Designing an antibody Fv against a zinc-binding domain-containing protein

The target was a zinc-binding domain-containing protein from Actinomycetes, possibly a single domain of it: MTITDLHCDRCDRFISEPAAGVRFVYHPGRAQFRDSSGLLCARCWDELELWLGPDRPLRRCAVCREEVTREQSLHLHRVDDAQSWRLCAPHAVEFLNRLRTVEPKLDPVTFRFPAQE

The starting Fv, with its heavy (H:) and light (L:) chains each numbered sequentially, was: VH: QVQLVQSGAEVKKPGASVKVSCKASGYNFLLYPIHWVRQAPGQGLEWMGRIRPYDGDTKYAPRLQDRVTMTRDTSTSTVYMELSSLRSEDTAVYYCARDVYTYPEDSSVWGQGTTVTVSS VL: DVVMTQSPLSLPVTLGQPASISCKSSQSLVDEDGETFLNWFQQRPGQSPRRLIYKVSERDSGVPDRFSGSGSGTDFTLKISRVEAEDVGVYYCMQEVATPNTFGQGTRLEIK

Backbone model:
Amino acid sequence: MTITDLHCDRCDRFISEPAAGVRFVYHPGRAQFRDSSGLLCARCWDELELWLGPDRPLRRCAVCREEVTREQSLHLHRVDDAQSWRLCAPHAVEFLNRLRTVEPKLDPVTFRFPAQE
Amino acid sequence: QVQLVQSGAEVKKPGASVKVSCKASGYNFLLYPIHWVRQAPGQGLEWMGRIRPYDGDTKYAPRLQDRVTMTRDTSTSTVYMELSSLRSEDTAVYYCARDVYTYPEDSSVWGQGTTVTVSS
Amino acid sequence: DVVMTQSPLSLPVTLGQPASISCKSSQSLVDEDGETFLNWFQQRPGQSPRRLIYKVSERDSGVPDRFSGSGSGTDFTLKISRVEAEDVGVYYCMQEVATPNTFGQGTRLEIK
């Protein structure tokens, strides 16, 4: 997308140049879904990274370690390096609801990942 | 602060059932599974199972699965463990626990324990 | 079920001296993702258990750095570099790779 003003998707801080922020993509784990992208300022990214933790499990939620499938998880990837995470439904909702660009906010009780065909 | 507060001690006869509650506070109840672990007098720890508050999904230890039921009430942030057909060997302290893998604070929180005594 | 075997089961230690507890599993604790789910718990007299270490070597918050974990595959060790009076209690290893989760028998640490 063409962006003339860059703002943090969490705190709305102005980001004066692309290299000053951290770009990420996220998608449900189905191969058919198109990627969504976001931008966080360094401070908000550092907070997110602490919340995610140091682990990169492939079949478990990065935060709570409950088993996930590709279809029943959110894949989150930092664009600038090879770091990626998977999130179960409740932690995917928590992540997405922290982004000011996600509207309307997701209801953790009713949220479900899209069904795989 | 993260807390798990359990219901009080129970004395039961063989063949009865017991239902122990564990009320969570200080964190988002839906985000993390809660485990149940018991400890017979003078013995080690035995994992009984876990429940996910988000969807109510359970996993039980196979040797208990025909007698244990775990449920939750999202409106009160409370989980329940019910053990039926009680036997004297079910005499134990029952703990609920929420352990998380991410740093920092409150990564391991256990309830205070609930003593269940089964005697005739 | 995965059998967790601890040794020693009783460990008298002089204050200020090191202590070492072994835990061996009947099968590998490495999961499909290459993570090793071996945890250590401490239970002080009259208290609920407390997790000290997760994933072999990661200390939980508030756990002193005199506690360390190591090992791989099926063979794991908890070390206390200098035992203090507050370390009295029972220590358990536990695996979270296979259902049911299983604990070792416990190692009772006492000051002699």

All structures and effects on binding here were a prediction model's presumably reasonable guesses, and none was measured.

The first design put H:Tyr54Asn, H:Tyr101Asp and L:Asp33Leu into the binder, and was predicted to weaken binding. In the starting Fv, our baseline, H:Tyr54 in CDR-H2 lay against the target's Ala89 and Pro90 and hydrogen-bonded to Arg112 and the backbone of Phe111. H:Tyr101 in CDR-H3 rested on target Arg65, while L:Asp33 in CDR-L1 touched target Leu58 and hydrogen-bonded to its backbone. The variant had no reliable pose, and the three effects could not be separated.

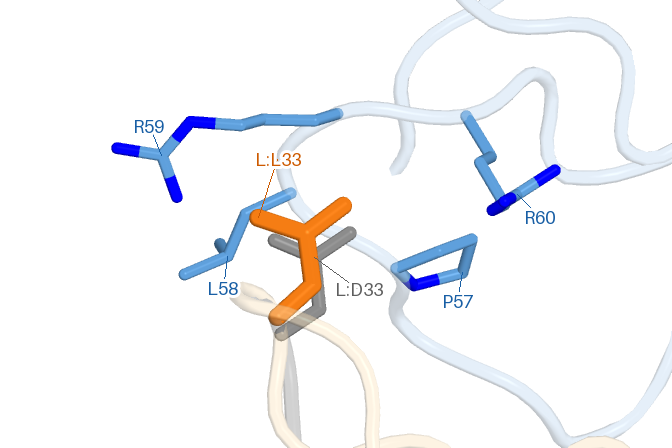
L:Asp33Leu is overlaid on the baseline pose near target Pro57, Leu58, Arg59 and Arg60, with the old side chain gray, the new one orange and target residues blue. Throughout, dashed lines are the polar contacts of just the one model drawn; only those that persist from model to model count as bonds in the text.

Versus the baseline, the design with H:Pro33Gly, H:Tyr54Arg and L:Asp33Ser was predicted to bind worse. H:Pro33 in CDR-H1 had sat against target Glu66. The new contacts were uncertain, but glycine may have loosened that loop, and arginine would have brought a positive charge near the target's Arg112.

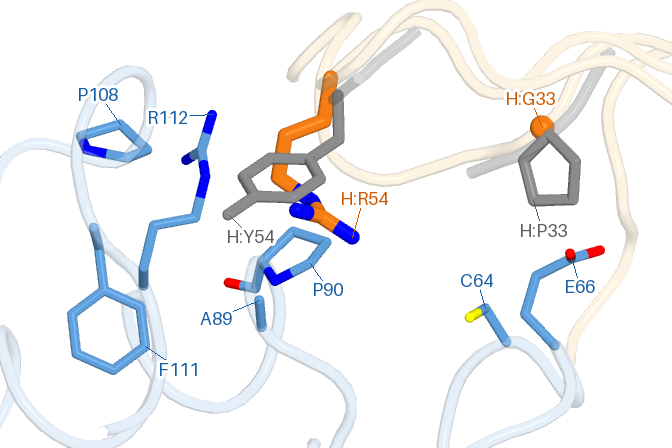
H:Tyr54Arg and H:Pro33Gly are overlaid on the baseline pose, with target residues including Glu66, Pro90 and Arg112.

If L:Glu96Asn went ahead in CDR-L3, the baseline was expected to remain the better binder. The glutamate had only grazed target Arg60, and the asparagine could not be placed with confidence. Perhaps a negative charge mattered near this arginine-rich surface even without close contact.

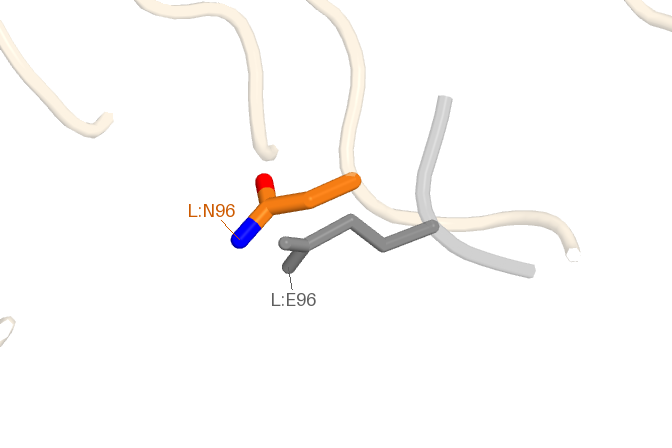
L:Glu96Asn is shown, with no target residue near enough to draw.

With H:Arg50Tyr and H:Tyr101Gln made together, binding was predicted to be poorer. H:Arg50 in CDR-H2 had formed a salt bridge with target Glu66, which a neutral tyrosine could not replace, and glutamine removed the ring lying on target Arg65. Either loss could have mattered, and no dependable pose emerged.

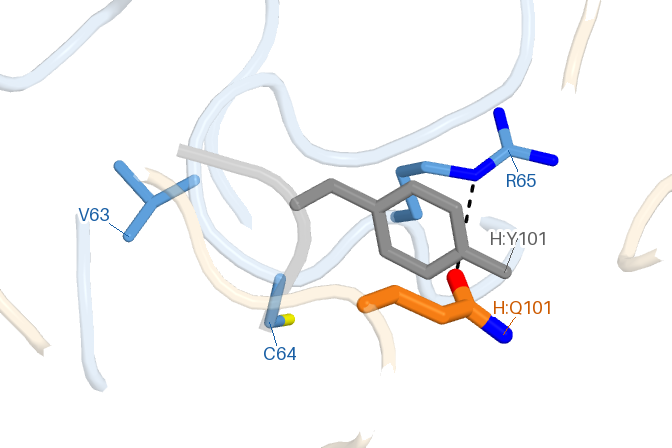
H:Tyr101Gln is shown with target Val63, Cys64 and Arg65.

The computed effect of H:Tyr54Leu on binding, judged against the baseline, was a reduction. Leucine kept a hydrophobic side chain for the target's Ala89 and Pro90 but gave up the flat ring and its hydroxyl. Although the new geometry was unresolved, this single substitution suggested that hydrophobicity alone was not enough there.

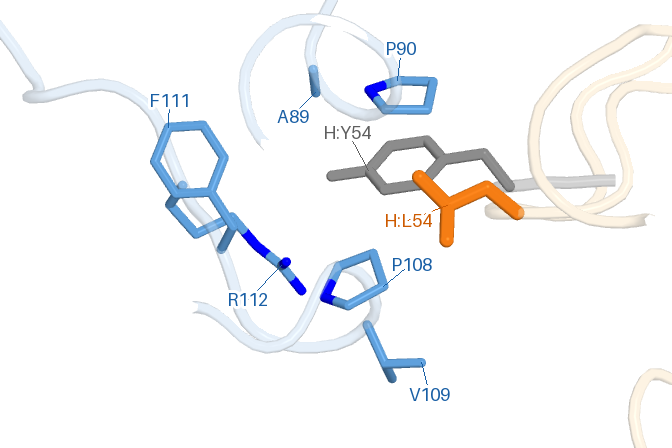
H:Tyr54Leu is shown with target residues including Ala89, Pro90, Phe111 and Arg112.

A CDR-H1 substitution, H:Leu31Asn, weakened the predicted binding. The leucine had nestled against the target's helical residues Pro90, His91 and Glu94, with a backbone hydrogen bond to His91. The variant's placement was uncertain, but a small polar amide probably covered that helix less well than a branched hydrocarbon.

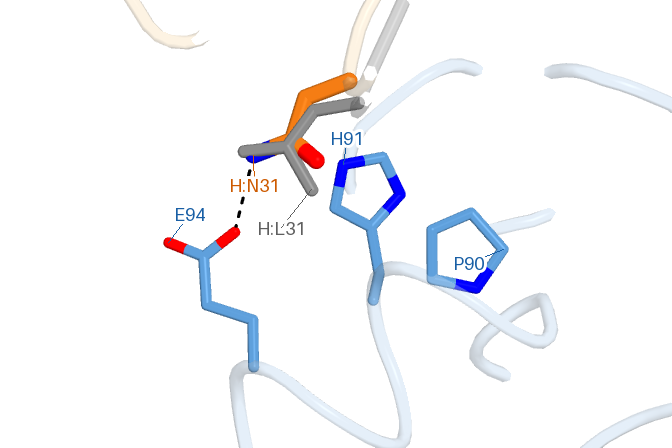
H:Leu31Asn is shown with target Pro90, His91 and Glu94.

Compared with the baseline, H:Phe29Leu, H:Tyr101Gln and L:Asp33Tyr together were modelled to bind worse. H:Phe29 had made no consistent contact with the target, though a phenylalanine there often supports CDR-H1 from within. The other two substitutions altered residues that met target Arg65 and Leu58. Without a trustworthy pose, the cause remained open.

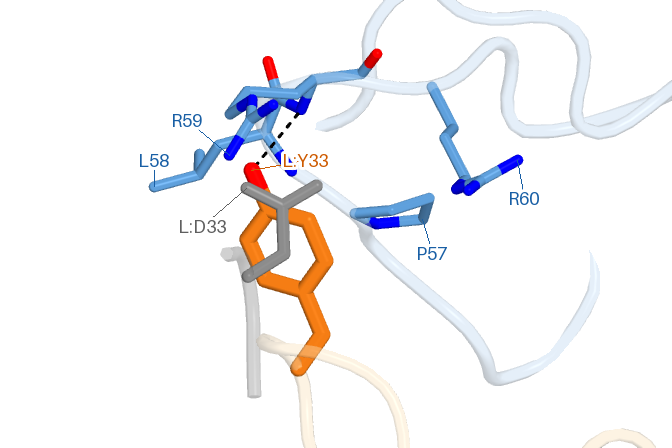
L:Asp33Tyr is shown with target Pro57, Leu58, Arg59 and Arg60.

If H:Arg50Leu was adopted, the prediction left the baseline as the better binder. Leucine could imitate the hydrocarbon stem of arginine, but had no charge to pair with target Glu66. The design found no settled pose, and the missing salt bridge was the likeliest explanation.

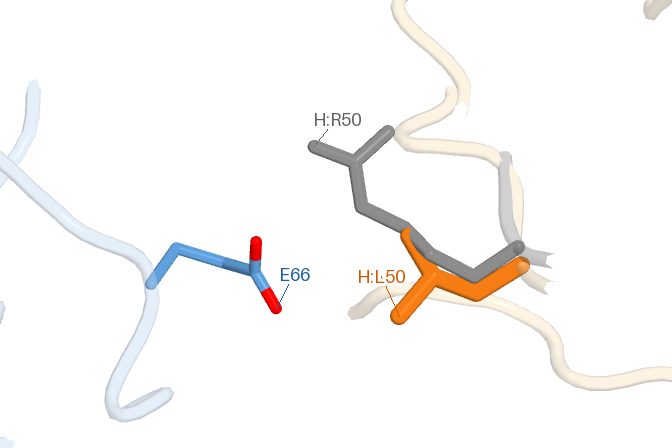
H:Arg50Leu is shown with target Glu66.

When H:Tyr54Ile, H:Tyr101Asp and L:Asp33Phe were made, binding was expected to be poorer. This removed the rings resting on target Pro90 and Arg65, along with an acid beside target Leu58. An aspartate near Arg65 might have seemed attractive, but nothing showed that it formed a salt bridge, since the complex could not be modelled reliably.

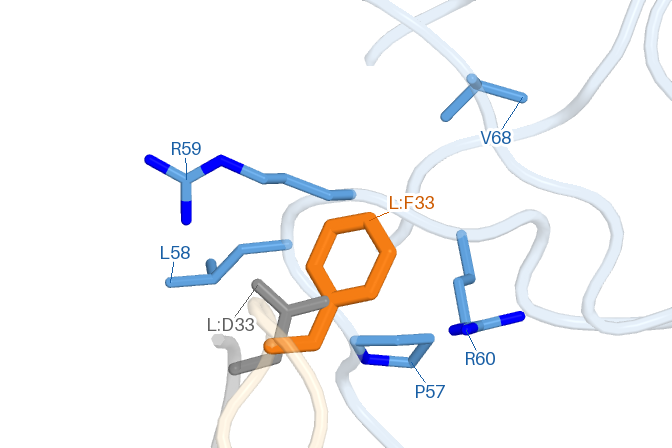
L:Asp33Phe is overlaid on the baseline pose near target Pro57, Leu58, Arg59, Arg60 and Val68.

The effect of H:Tyr103Lys with H:Ser108Asp, both in CDR-H3, was a reduction in predicted binding relative to the baseline. H:Tyr103 had only brushed target Leu50, and H:Ser108 had no regular partner on the target. Those sparse contacts did not explain the result, and the variant's pose was uncertain.

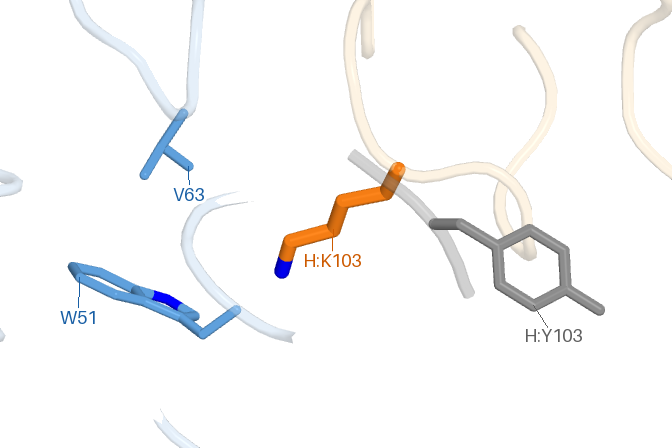
H:Tyr103Lys is shown with target Trp51 and Val63.

A heavy-chain pair, H:Leu31Asn and H:Tyr54Phe, was predicted to weaken binding. Both original residues had leaned on target Pro90, and neither replacement could be located reliably. Phenylalanine kept the ring and lost only the hydroxyl, but because H:Leu31Asn had already fared worse alone, this design could not tell us whether that hydroxyl mattered.

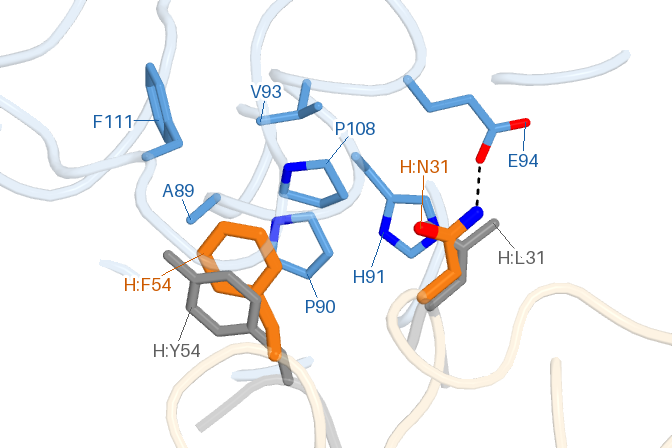
H:Tyr54Phe and H:Leu31Asn are shown with target residues including Ala89, Pro90, His91 and Glu94.

Versus the baseline, H:Ser108Asp alone was predicted to bind better. Neither serine nor aspartate held a lasting contact with the target, and H:Thr102 lost its contact with target Val63, so the interface offered no direct explanation. The acid may have influenced the shape of CDR-H3 or its attraction to a basic surface. The result also implicated H:Tyr103Lys in the earlier pair's setback. H:Ser108Asp was carried forward into a new baseline.

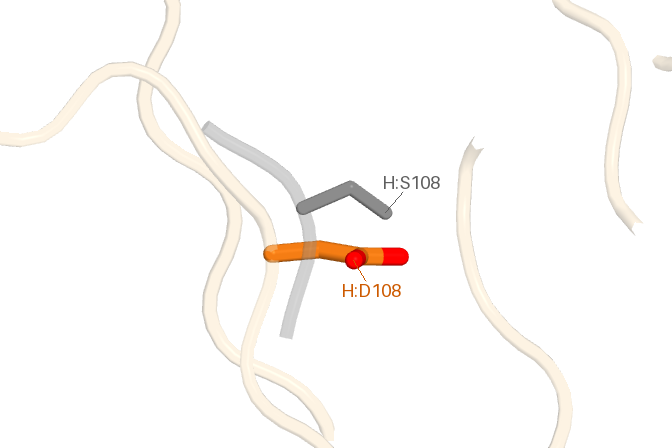
H:Ser108Asp is shown, with no target residue within drawing distance.

If L:Glu96Asp and L:Val97Phe went ahead, that baseline was expected to be outperformed. Both CDR-L3 positions had made only glancing contact with target Arg60. Now L:Asp96 formed a salt bridge with target Arg65, L:Phe97 made a backbone hydrogen bond to Arg60, and H:Thr102 regained target Val63. The shorter acid may have positioned its charge better, while phenylalanine, whose ring could not supply that hydrogen bond, may have helped position the backbone. Neither could take sole credit, and both joined the baseline.

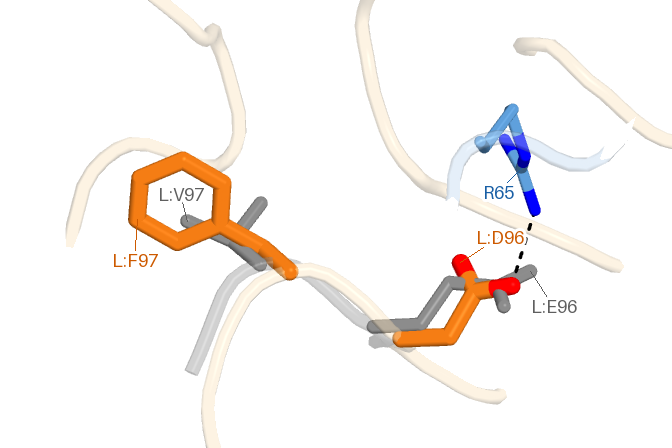
L:Glu96Asp and L:Val97Phe are shown with target Arg65.

With H:Asp99Gln, H:Tyr103Lys and H:Asp106Gly made in CDR-H3, binding was predicted to be better. H:Tyr103 had by then settled against target Leu50, and lysine gave up that contact. The other two positions had no stable target contact before or after, so direct contacts did not account for the gain. Removing two acids and adding a lysine and a flexible glycine may have changed the loop's preferred shape. All three were kept in the baseline, including the lysine that had been unfavorable in another setting.

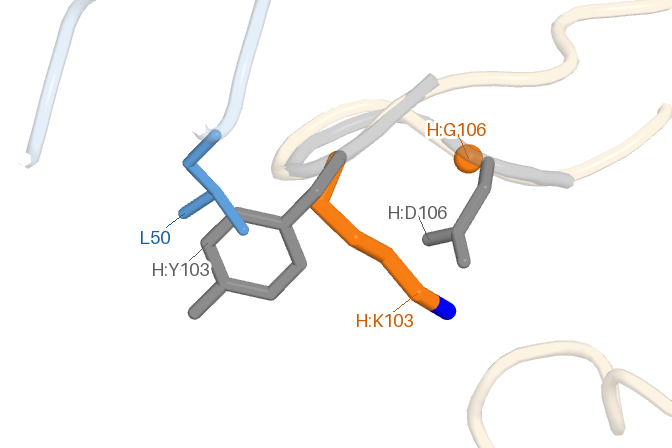
H:Tyr103Lys and H:Asp106Gly are shown with target Leu50.

The computed effect of L:Phe97Leu, judged against this baseline, was about neutral. Leucine lost the backbone hydrogen bond and merely skimmed target Arg60, while L:Asp33 gained a hydrogen bond to the backbone of target Arg59. One bond may have offset the other, and the aromatic ring seemed dispensable here. The baseline kept its phenylalanine.

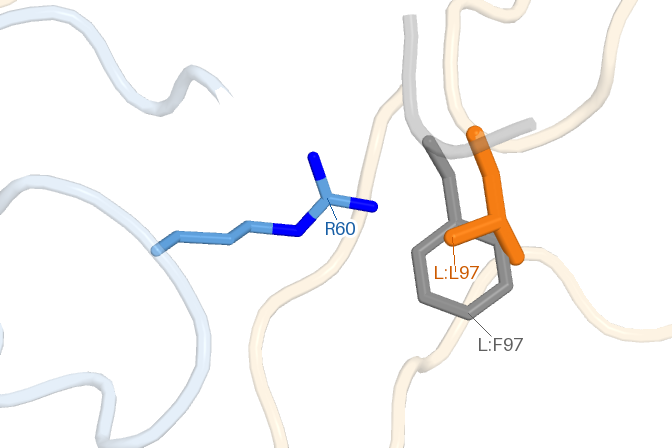
L:Phe97Leu is shown with target Arg60.

A single CDR-H2 substitution, H:Arg50Tyr, weakened the modelled binding. Tyrosine still lay against target Glu66 and hydrogen-bonded to it, but the salt bridge was gone. Together with the earlier leucine, this suggested that the position needed its positive charge, and that neither hydrophobic contact nor a neutral hydrogen bond made up for it.

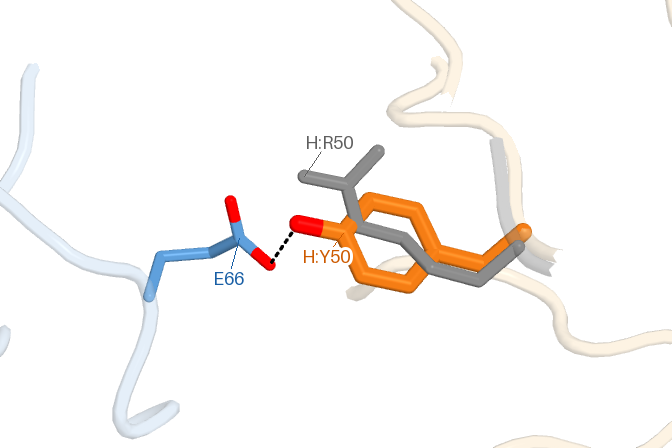
H:Arg50Tyr is shown with target Glu66.

Against the baseline, H:Lys103Tyr with L:Phe97Leu was predicted to bind worse. The restored tyrosine met target Leu50 again, while leucine again lost the hydrogen bond to target Arg60. Since L:Phe97Leu alone had been roughly neutral, the tyrosine was the likely cause, by itself or in combination. Its added contact did not explain the decline.

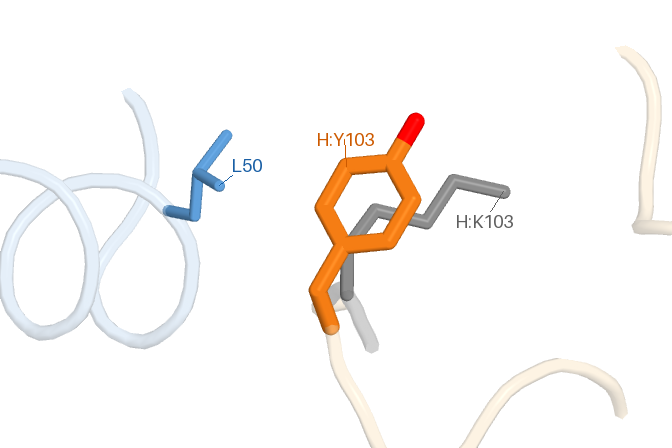
H:Lys103Tyr is shown with target Leu50.

The best design overall therefore carried H:Asp99Gln, H:Tyr103Lys, H:Asp106Gly, H:Ser108Asp, L:Glu96Asp and L:Val97Phe. It was predicted to bind far better than the starting Fv, with moderate confidence in its modelled interface.

Its sequence was: VH: QVQLVQSGAEVKKPGASVKVSCKASGYNFLLYPIHWVRQAPGQGLEWMGRIRPYDGDTKYAPRLQDRVTMTRDTSTSTVYMELSSLRSEDTAVYYCARQVYTKPEGSDVWGQGTTVTVSS VL: DVVMTQSPLSLPVTLGQPASISCKSSQSLVDEDGETFLNWFQQRPGQSPRRLIYKVSERDSGVPDRFSGSGSGTDFTLKISRVEAEDVGVYYCMQDFATPNTFGQGTRLEIK

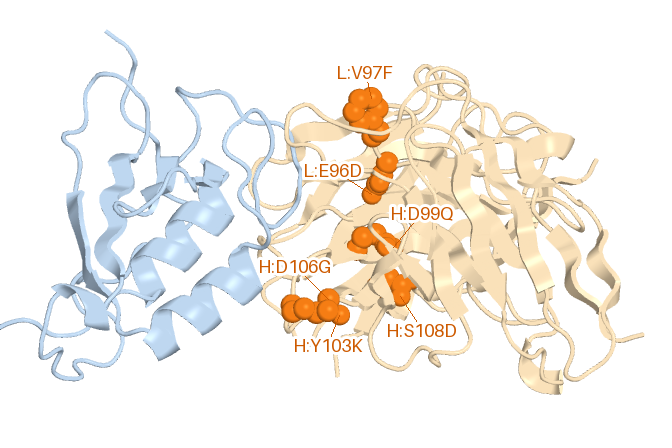
The whole final complex is shown with the target pale blue, the binder pale orange and the side chains that differ from the start as orange spheres.

So what did this target want from a binder? On the heavy chain, the predictions favored positive charges facing the target's acids, with H:Arg50 and H:Arg52 at Glu66 and H:Lys59 at Glu67, though only H:Arg50 was varied. They also favored hydrophobic and aromatic cover for the target helix around Pro90 and His91, supplied by H:Leu31, H:Tyr32 and H:Tyr54. H:Tyr101 stayed on target Arg65 and was never replaced on its own, while H:Thr102 ended up hydrogen-bonded to the backbone of target Trp51.

On the light chain, the favored design met the target's Arg56, Arg59, Arg60 and Arg65 with the acids L:Asp31, L:Glu32, L:Asp33 and L:Glu35, alongside the ring of L:Phe37. An acid also seemed preferred at L:96, although its salt bridge was not among the final contacts, and either phenylalanine or leucine served at L:97.

The predictions argued against neutralizing H:Arg50 or the acid at L:96, putting a small polar residue at H:31, or trading H:Tyr54 for an aliphatic side chain. Replacing L:Asp33 was suspect too, though it was only tried alongside other substitutions. In CDR-H3 they favored residues with no steady hold on the target: aspartate at H:108, and lysine at H:103 in the company of H:Gln99, H:Gly106 and the revised CDR-L3.